# Nanobody variants against the acetolactate synthase small subunit

The target is the acetolactate synthase small subunit from Eubacteriales, the regulatory partner of an enzyme in branched-chain amino acid synthesis. The binder is a 115-residue nanobody. Residues are numbered sequentially along each chain.

Target sequence: MKKFTIDLFVNNRFGVLNRITGLYCKRAYNIESIQAGPTEIPGCTKIEIVSTGDDYMRTQVISQLEKLYDVRKVELLSEMDGE

Starting design: EVQLVESGGGLVQTGDSLRLSCAASGSDISYYSLAWFRQAPGKQRELVARVNQFGSTLYADFAKVRFTISRDTAKQTVYLQMSSLRPEDTAVYYCAVRPGFGTYWGQGTQVTVSS

A model of the two together, with the target as the first chain:
């Protein structure tokens, strides 16, 4: 189990955060922290989610997030500590 | 587009402190994650410390006690305060910002710690 960080870039529309957190809830993925705020791009919000999971869960959550409506980009931030 | 200029590197002795600075221009860094990376000769570049636009920090294990990342958005500058320096901290230190897609890197500043 390893802590990992995902940055999401999404359209700033009603319900997008609920769909993202709903995905985590439905799959029983843990959210250690979630933060959201504007980007330089009008109408685009950045959401940063810290989770704990194995390599399979990390791959699955990225794939599932990329398929969501209004999600423009999903980035995995690599970390050097804590394995 | 963001331009990054690191400064504050140099030759120091084991146990010394050193403060690195990274001046950013071309965009408002209040929207970005900001980081310091380092690369020693023959090694892969590795994260030292990161601060996101919300103020949350992340440190590599080797840095958790000895190094502090901070930023001053009014000055558009990110800092790395390093203390209790050791020879294994010898590396080129890079400032990085992540404005959504990709990463902008500075040219790096050399830190050399003699025993």
């Amino acid at each position: 189990m390893k802590k990992f960080t995902i940055d999401l870039f999404v359209n700033n529309r009603f319900g997008v955060l609920n769909r993202i957190t709903g995905l985590y809830c439905k799959r029983a993925y843990n959210i250690e922290s979630i933060q959201a705020g504007p980007t330089e791009i009008p109408g685009c919000t950045k959401i940063e989610i810290v989770s704990t999971g194995d390599d399979y869960m990390r791959t699955q959550v990225i794939s599932q997030l990329e398929k969501l409506y209004d999600v423009r980009k999903v980035e995995l931030l690599s970390e050097m500590d804590g394995e | 587009e963001v331009q990054l200029v690191e400064s504050g590197g140099g030759l120091v002795q084991t146990g010394d402190s050193l403060r690195l600075s990274c001046a950013a221009s071309g965009s408002d860094i209040s929207y970005y994650s900001l980081a310091w990376f380092r690369q020693a000769p023959g090694k892969q570049r590795e994260l030292v410390a990161r601060v996101n636009q919300f103020g949350s920090t992340l440190y590599a294990d080797f840095a958790k006690v000895r190094f502090t990342i901070s930023r001053d958005t009014a000055k558009q500058t990110v800092y790395l305060q390093m203390s209790s320096l050791r020879p294994e901290d010898t590396a080129v230190y890079y400032c990085a910002v992540r404005p959504g897609f990709g990463t902008y890197w500075g040219q790096g500043t050399q830190v050399t710690v003699s025993s």

The starting design sits mainly on target strand residues, using all three CDRs. In CDR2, Phe54 lies over the target's Gln35, Ala36 and Gly37, Arg50 pairs with Asp7 and Glu48, and Asn52, Gln53 and Ser56 add hydrogen bonds. CDR1 reaches the target's Pro38 to Glu40 with Tyr31, Tyr32 and Ser27, while Ser33 bonds to Lys46. In CDR3, Phe101 rests on Lys73.

Structures and outcomes alike are computed, and no experiment has checked them. Each variant is compared with the reference, the best design so far, and replaces it only if predicted to bind better.

1. If L58E (CDR2) and F101W (CDR3) are applied to the binder, binding is predicted to stay about flat. Leu58 has no steady target contact, and neither does Glu58. Phe101 packs against the target's Lys73, whereas Trp101 makes only slight contact with Ile41 and Lys73. The pose shifts: Gly100's backbone gains a hydrogen bond to Lys73, while Ser33 loses Lys46 and Arg50 loses Asp7. These gains and losses may roughly cancel.

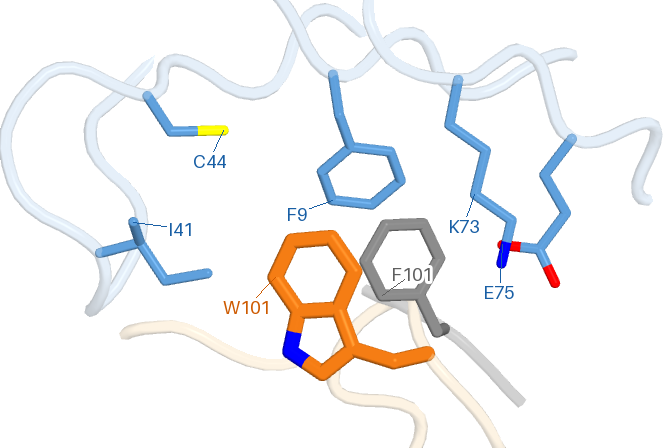
Close-up of F101W near the target's Phe9, Ile41, Lys73 and Glu75 (old side chain gray, new one orange, target residues blue). Throughout, dashed lines are the polar contacts of just the one model drawn; the text goes by what most predictions agree on, which may be fewer bonds.

2. Binding was evaluated for Q53M and S56D, both in CDR2, a pair predicted to hurt binding badly. In the reference, Gln53 bonds to and packs on the target's Lys46, and Ser56 bonds to Gln35. The model finds no reliable pose for the variant. Methionine cannot replace glutamine's hydrogen bond, which may contribute, but the two effects cannot be separated here.

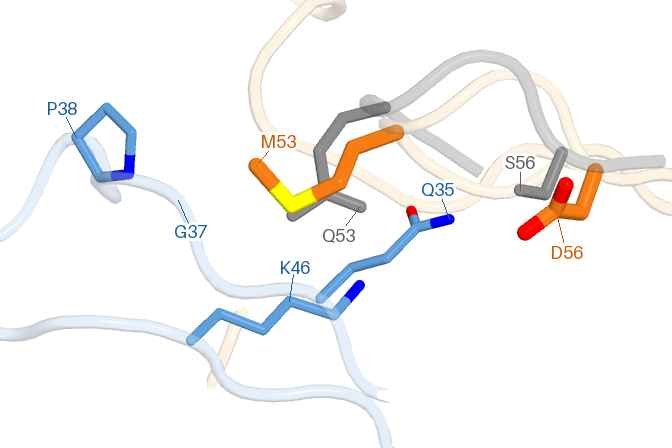
Close-up of Q53M and S56D, with the target's Gln35, Gly37, Pro38 and Lys46.

3. If Y32D (CDR1) and L58F (CDR2) are introduced, the predicted verdict for binding is a large impairment. Tyr32 both bonds to and packs on the target's Glu40; Leu58 has no steady contact. No dependable pose emerges for the pair. Placing an acidic Asp32 near an acidic glutamate probably invites repulsion, though L58F may also play a part.

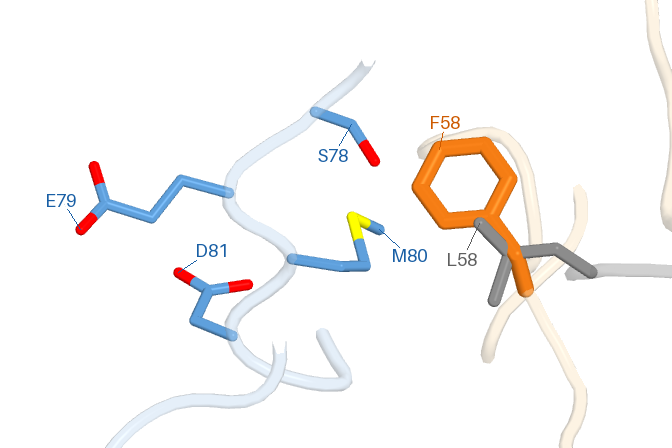
Close-up of L58F, with the target's Ser78, Glu79, Met80 and Asp81.

4. Against the reference, the variant with F54N and S56Y, both in CDR2, loses heavily on predicted affinity. Phe54 covers the target's Gln35, Ala36 and Gly37, and Ser56 bonds to Gln35. The new pose is too uncertain to read. Asparagine is smaller and polar, so lost aromatic packing at position 54 is a plausible cause, but S56Y is not tested separately.

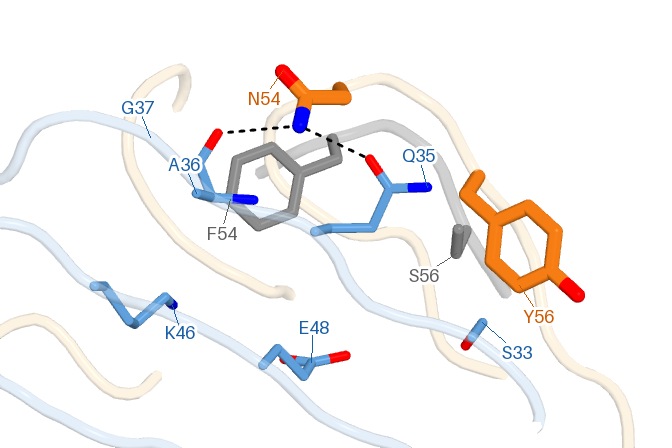
Close-up of F54N and S56Y, with the target's Gln35, Ala36, Gly37 and Lys46.

5. Here's what S56A and L58P, both in CDR2, are predicted to do to this binder: together they lower affinity. Alanine cannot make the side-chain hydrogen bond that Ser56 offers the target's Gln35. Leu58 has no steady contact to lose, but proline restricts the backbone and may disturb the loop. Without a trustworthy pose, the shares stay unknown.

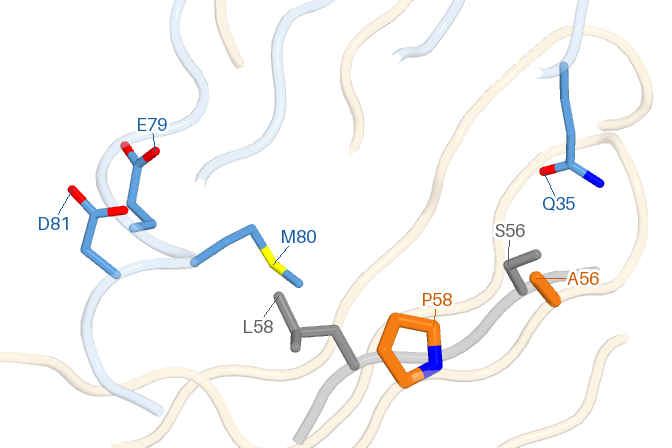
Close-up of S56A and L58P, with the target's Gln35, Glu79, Met80 and Asp81.

6. Q53M, now alone in CDR2, likely makes the binder, relative to the reference, a looser one by prediction. Gln53 bonds to and packs on the target's Lys46. Methionine is similar in length but has no amide, so the lost hydrogen bond is a reasonable explanation. The variant's own contacts cannot be read with confidence.

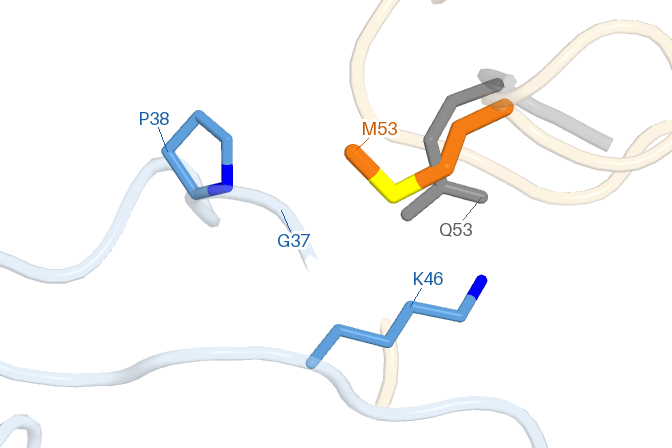
Close-up of Q53M, with the target's Gly37, Pro38 and Lys46.

7. If L58P (CDR2) and F101L (CDR3) are applied to the binder, binding is predicted to go down. Leu58 touches nothing steadily, while Phe101 packs on the target's Lys73. Leucine keeps position 101 greasy but gives up the aromatic ring, and proline may strain CDR2. The model settles on no clear pose, so neither substitution can be blamed alone.

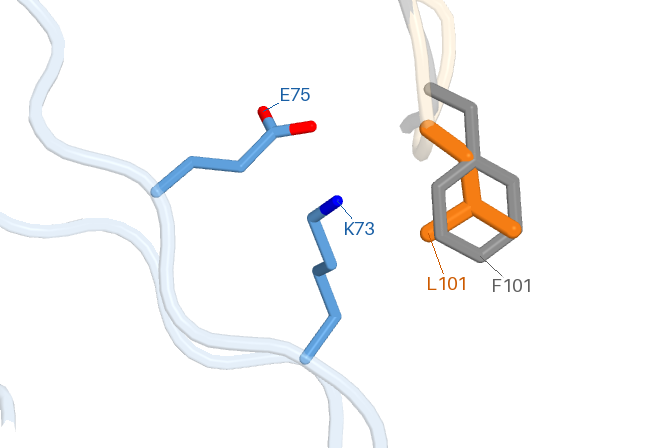
Close-up of F101L, with the target's Lys73 and Glu75.

8. Binding was evaluated for D28Y in CDR1, which is predicted to hurt binding badly. Asp28 has no steady contact with the target in the reference, and the variant's placement is uncertain. Tyrosine is larger and carries no charge, but the contacts don't explain so large a loss.

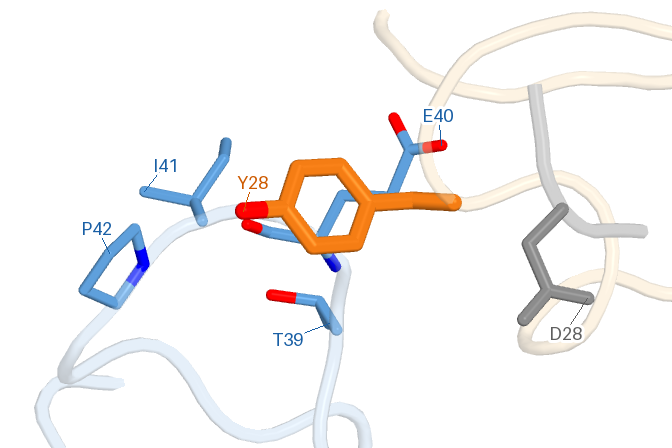
Close-up of D28Y, laid onto the earlier design's pose, with the target's Thr39, Glu40, Ile41 and Pro42.

9. If G100L and F101E, neighbors in CDR3, are introduced, the predicted verdict for binding is essentially no change. Gly100 only grazes the target's Phe9 and Glu75; Leu100 packs on Phe9, Ile41, Arg72 and Lys73. Glu101 loses Phe101's hold on Lys73. The pose also shifts, costing Tyr32 its bond to Glu40 and Arg50 its pairing with Asp7. New greasy contact at position 100 may offset these losses.

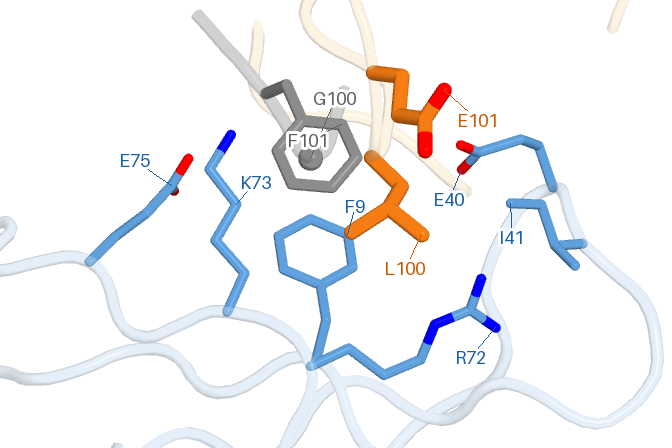
Close-up of G100L and F101E, with the target's Phe9, Glu40, Ile41, Arg72 and Lys73.

10. Against the reference, the variant with S27R (CDR1) and S56N (CDR2) loses on predicted affinity. Ser27 bonds to the target's Glu40 and Ser56 to Gln35. Arginine near Glu40 has suitable charge, and asparagine can still form hydrogen bonds, so simple chemistry doesn't account for the drop. The pose is too unsure to show which substitution matters.

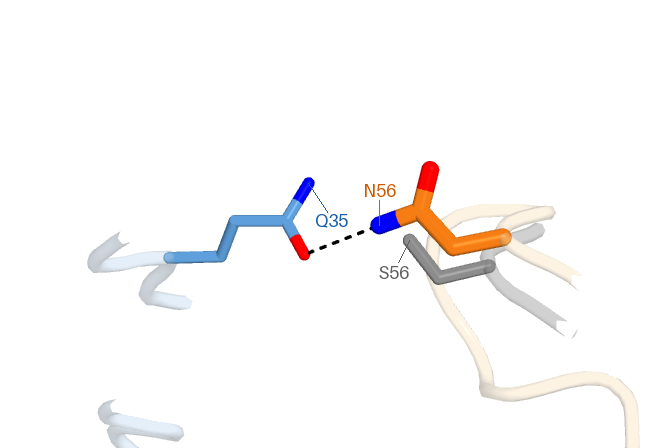
Close-up of S56N, with the target's Gln35.

11. Here's what Y31D (CDR1) and L58D (CDR2) are predicted to do to this binder: together they lower affinity sharply. Tyr31 packs on the target's Pro38 and Thr39, whereas Leu58 has no steady contact. Aspartate is small and charged, a poor substitute for an aromatic ring against proline, which may explain part of the loss. No firm pose supports more than that.

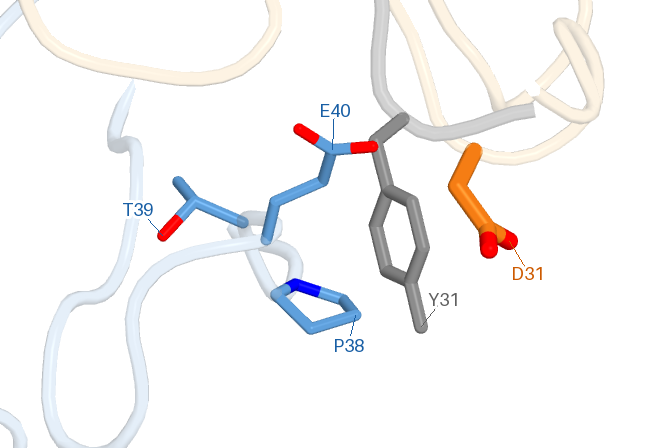
Close-up of Y31D, with the target's Pro38, Thr39 and Glu40.

12. G100E in CDR3 likely makes the binder, relative to the reference, neither tighter nor looser by prediction. Where Gly100 has only slight contact, Glu100 packs on the target's Phe9 and Ile41 and forms a salt bridge with Arg72. But the pose shifts, and Phe101 no longer packs on Lys73. The new charge pairing may be paid for by that lost packing.

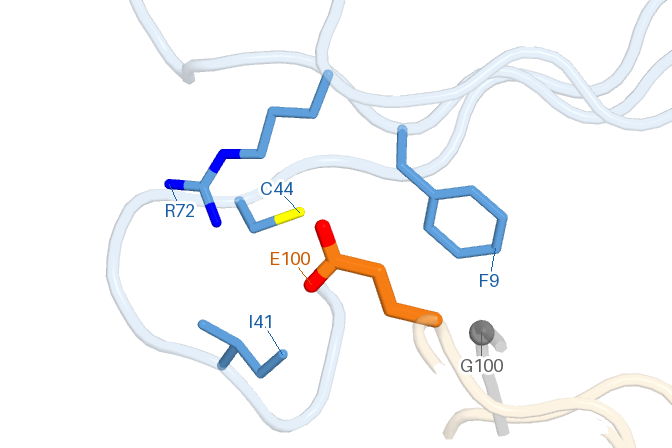
Close-up of G100E, with the target's Phe9, Ile41, Cys44 and Arg72.

13. If S33A (CDR1) and Q53H (CDR2) are applied to the binder, binding is predicted to go down sharply. Both original residues bond to the target's Lys46, and Gln53 also packs on it. Alanine cannot keep the side-chain bond, and histidine changes the shape beside the lysine. Weaker contact with Lys46 is a plausible cause, but no confident new arrangement confirms it.

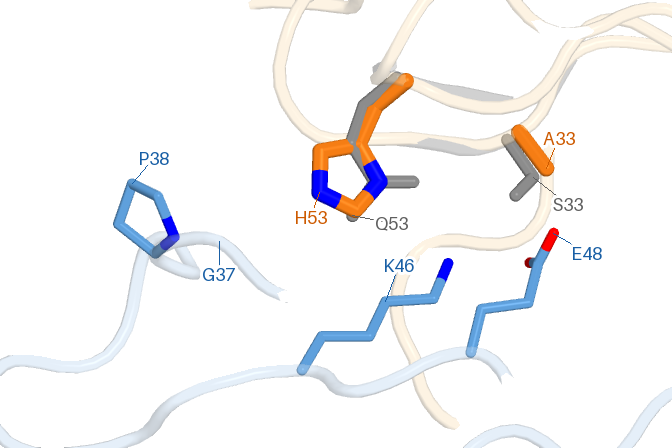
Close-up of S33A and Q53H, with the target's Gly37, Pro38, Lys46 and Glu48.

14. Binding was evaluated for F54W in CDR2, which is predicted to help binding. Phe54 packs on the target's Gln35, Ala36 and Gly37; Trp54 packs on Gln35, Ala36 and Lys46. The pose shifts, and Arg50 loses its salt bridges with Asp7 and Glu48 but also moves away from the like-charged Lys46. The larger aromatic surface may outweigh the lost pairings. Trp54 is carried forward in the new reference.

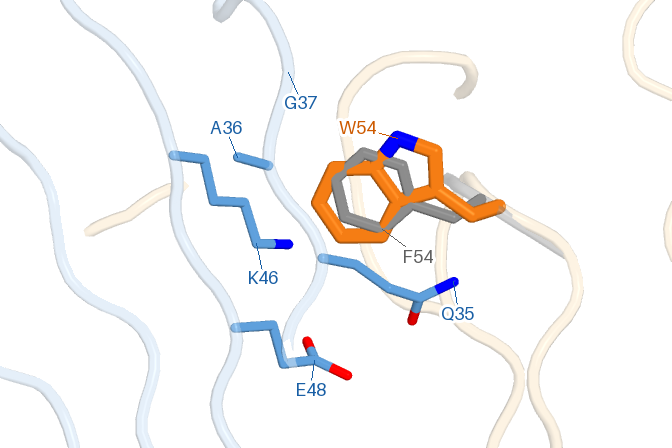
Close-up of F54W, with the target's Gln35, Ala36, Gly37, Lys46 and Glu48.

15. If S56Y (CDR2) and R98Y (CDR3) are introduced, the predicted verdict for binding is a large improvement. Ser56 bonds to the target's Gln35; Tyr56 packs on it instead. Arg98 pairs with Glu75 and packs on Leu77, while Tyr98 packs on Leu77 and Ser78 and bonds to Ser78's backbone. Framework residues join in: Phe37 packs on Ser78 and Glu79, and Arg45 forms a backbone bond with Asp81. This broader contact may explain the gain, but the two substitutions are not separated. Both join Trp54 in the reference.

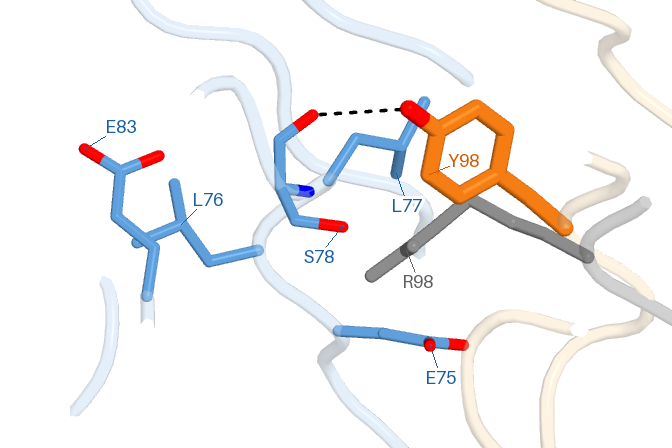
Close-up of R98Y, with the target's Glu75, Leu76, Leu77 and Ser78.

16. Against the reference, the Q53R variant, changed in CDR2, loses heavily on predicted affinity. Gln53 bonds to and packs on the target's Lys46. Arginine is longer and positively charged, so repulsion from that lysine is a likely reason. The model gives no pose firm enough to check it.

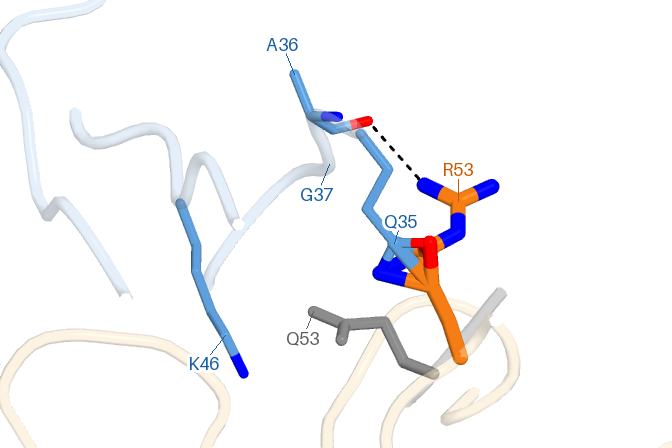
Close-up of Q53R, with the target's Gln35, Ala36, Gly37 and Lys46.

17. Here's what D28T in CDR1 is predicted to do to this binder: it lowers affinity sharply. Asp28 has no steady target contact, and Thr28 only brushes Glu40. The pose shifts: Phe101 gains packing on the target's Phe9 and Ile41, but Ser33 loses its bond to Glu48, and Phe37 loses Ser78 and Glu79. Those losses fit the result, though why position 28 triggers them is unclear.

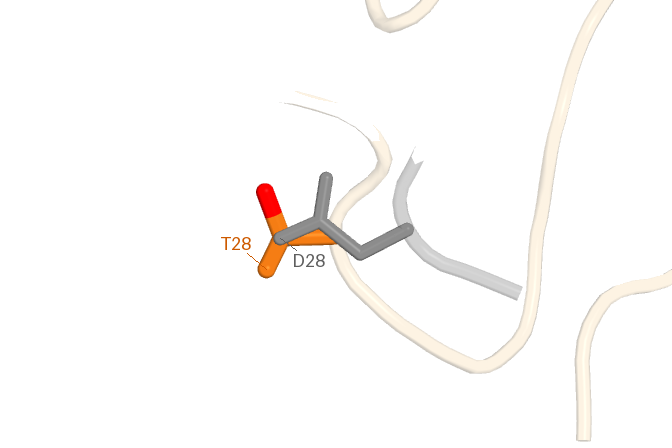
Close-up of D28T, with no target residue close enough to be drawn.

18. N52Q (CDR2) and Y98P (CDR3) likely make the binder, relative to the reference, a much looser one by prediction. Asn52 bonds to the target's Gln35 and Glu48, and Tyr98 packs on Leu77 and Ser78. Proline has neither tyrosine's ring nor its hydroxyl, so lost contact at position 98 is a plausible factor. The longer Gln52 may also fit poorly, and no reliable pose separates the two.

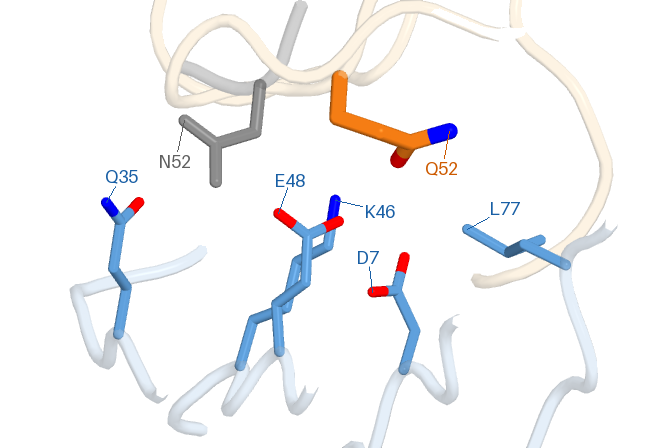
Close-up of N52Q, with the target's Asp7, Gln35, Lys46, Glu48 and Leu77.

The overall best is the variant from paragraph 15, which carries F54W, S56Y and R98Y. It is predicted to bind far better than the starting design, and its modelled interface is held with moderate confidence.

Final design: EVQLVESGGGLVQTGDSLRLSCAASGSDISYYSLAWFRQAPGKQRELVARVNQWGYTLYADFAKVRFTISRDTAKQTVYLQMSSLRPEDTAVYYCAVYPGFGTYWGQGTQVTVSS

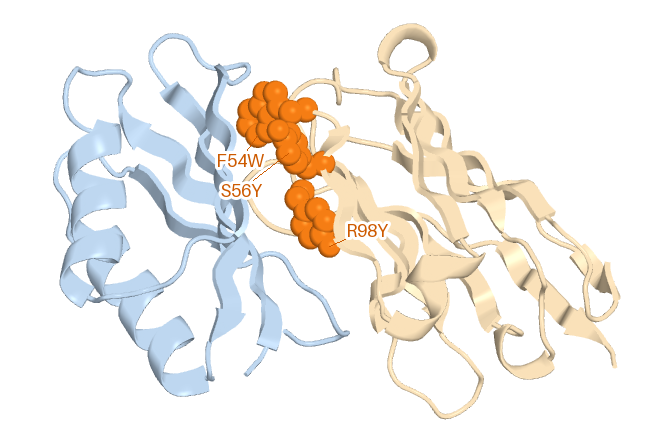
The whole final complex, target pale blue and binder pale orange, with the side chains that differ from the start as orange spheres.

What this target wants from a binder, as far as the predictions go, is an aromatic and polar CDR2 supported by CDR1 and CDR3. Position 54 favors a large aromatic over Gln35 to Gly37, with tryptophan ahead of phenylalanine. Position 53 favors a neutral, polar glutamine beside Lys46: methionine and arginine each lose alone, and histidine loses alongside S33A. Asn52, bonded to Gln35 and Glu48, is best kept, though its only substitution came with Y98P.

Tyrosines at 56 and 98 are favored together, over Gln35 and over Leu77 and Ser78, but their separate worth is unknown; Tyr56 also appears in a losing pair with F54N. In CDR1, the predictions favor keeping Tyr31 and Tyr32 near Pro38 to Glu40 and avoiding aspartate there, with the caution that both aspartates were tested alongside changes at 58. Asp28 also merits keeping, since both of its substitutions lose badly alone, for reasons the contacts don't show.

Positions 100 and 101 look more forgiving: glutamate at 100 holds level alone, and so do the pairs carrying Trp101 or Glu101. Proline at 58 is best avoided, since both pairs containing it lose. Above all, the predictions warn against adding positive charge beside Lys46 or giving up the aromatic cover at position 54.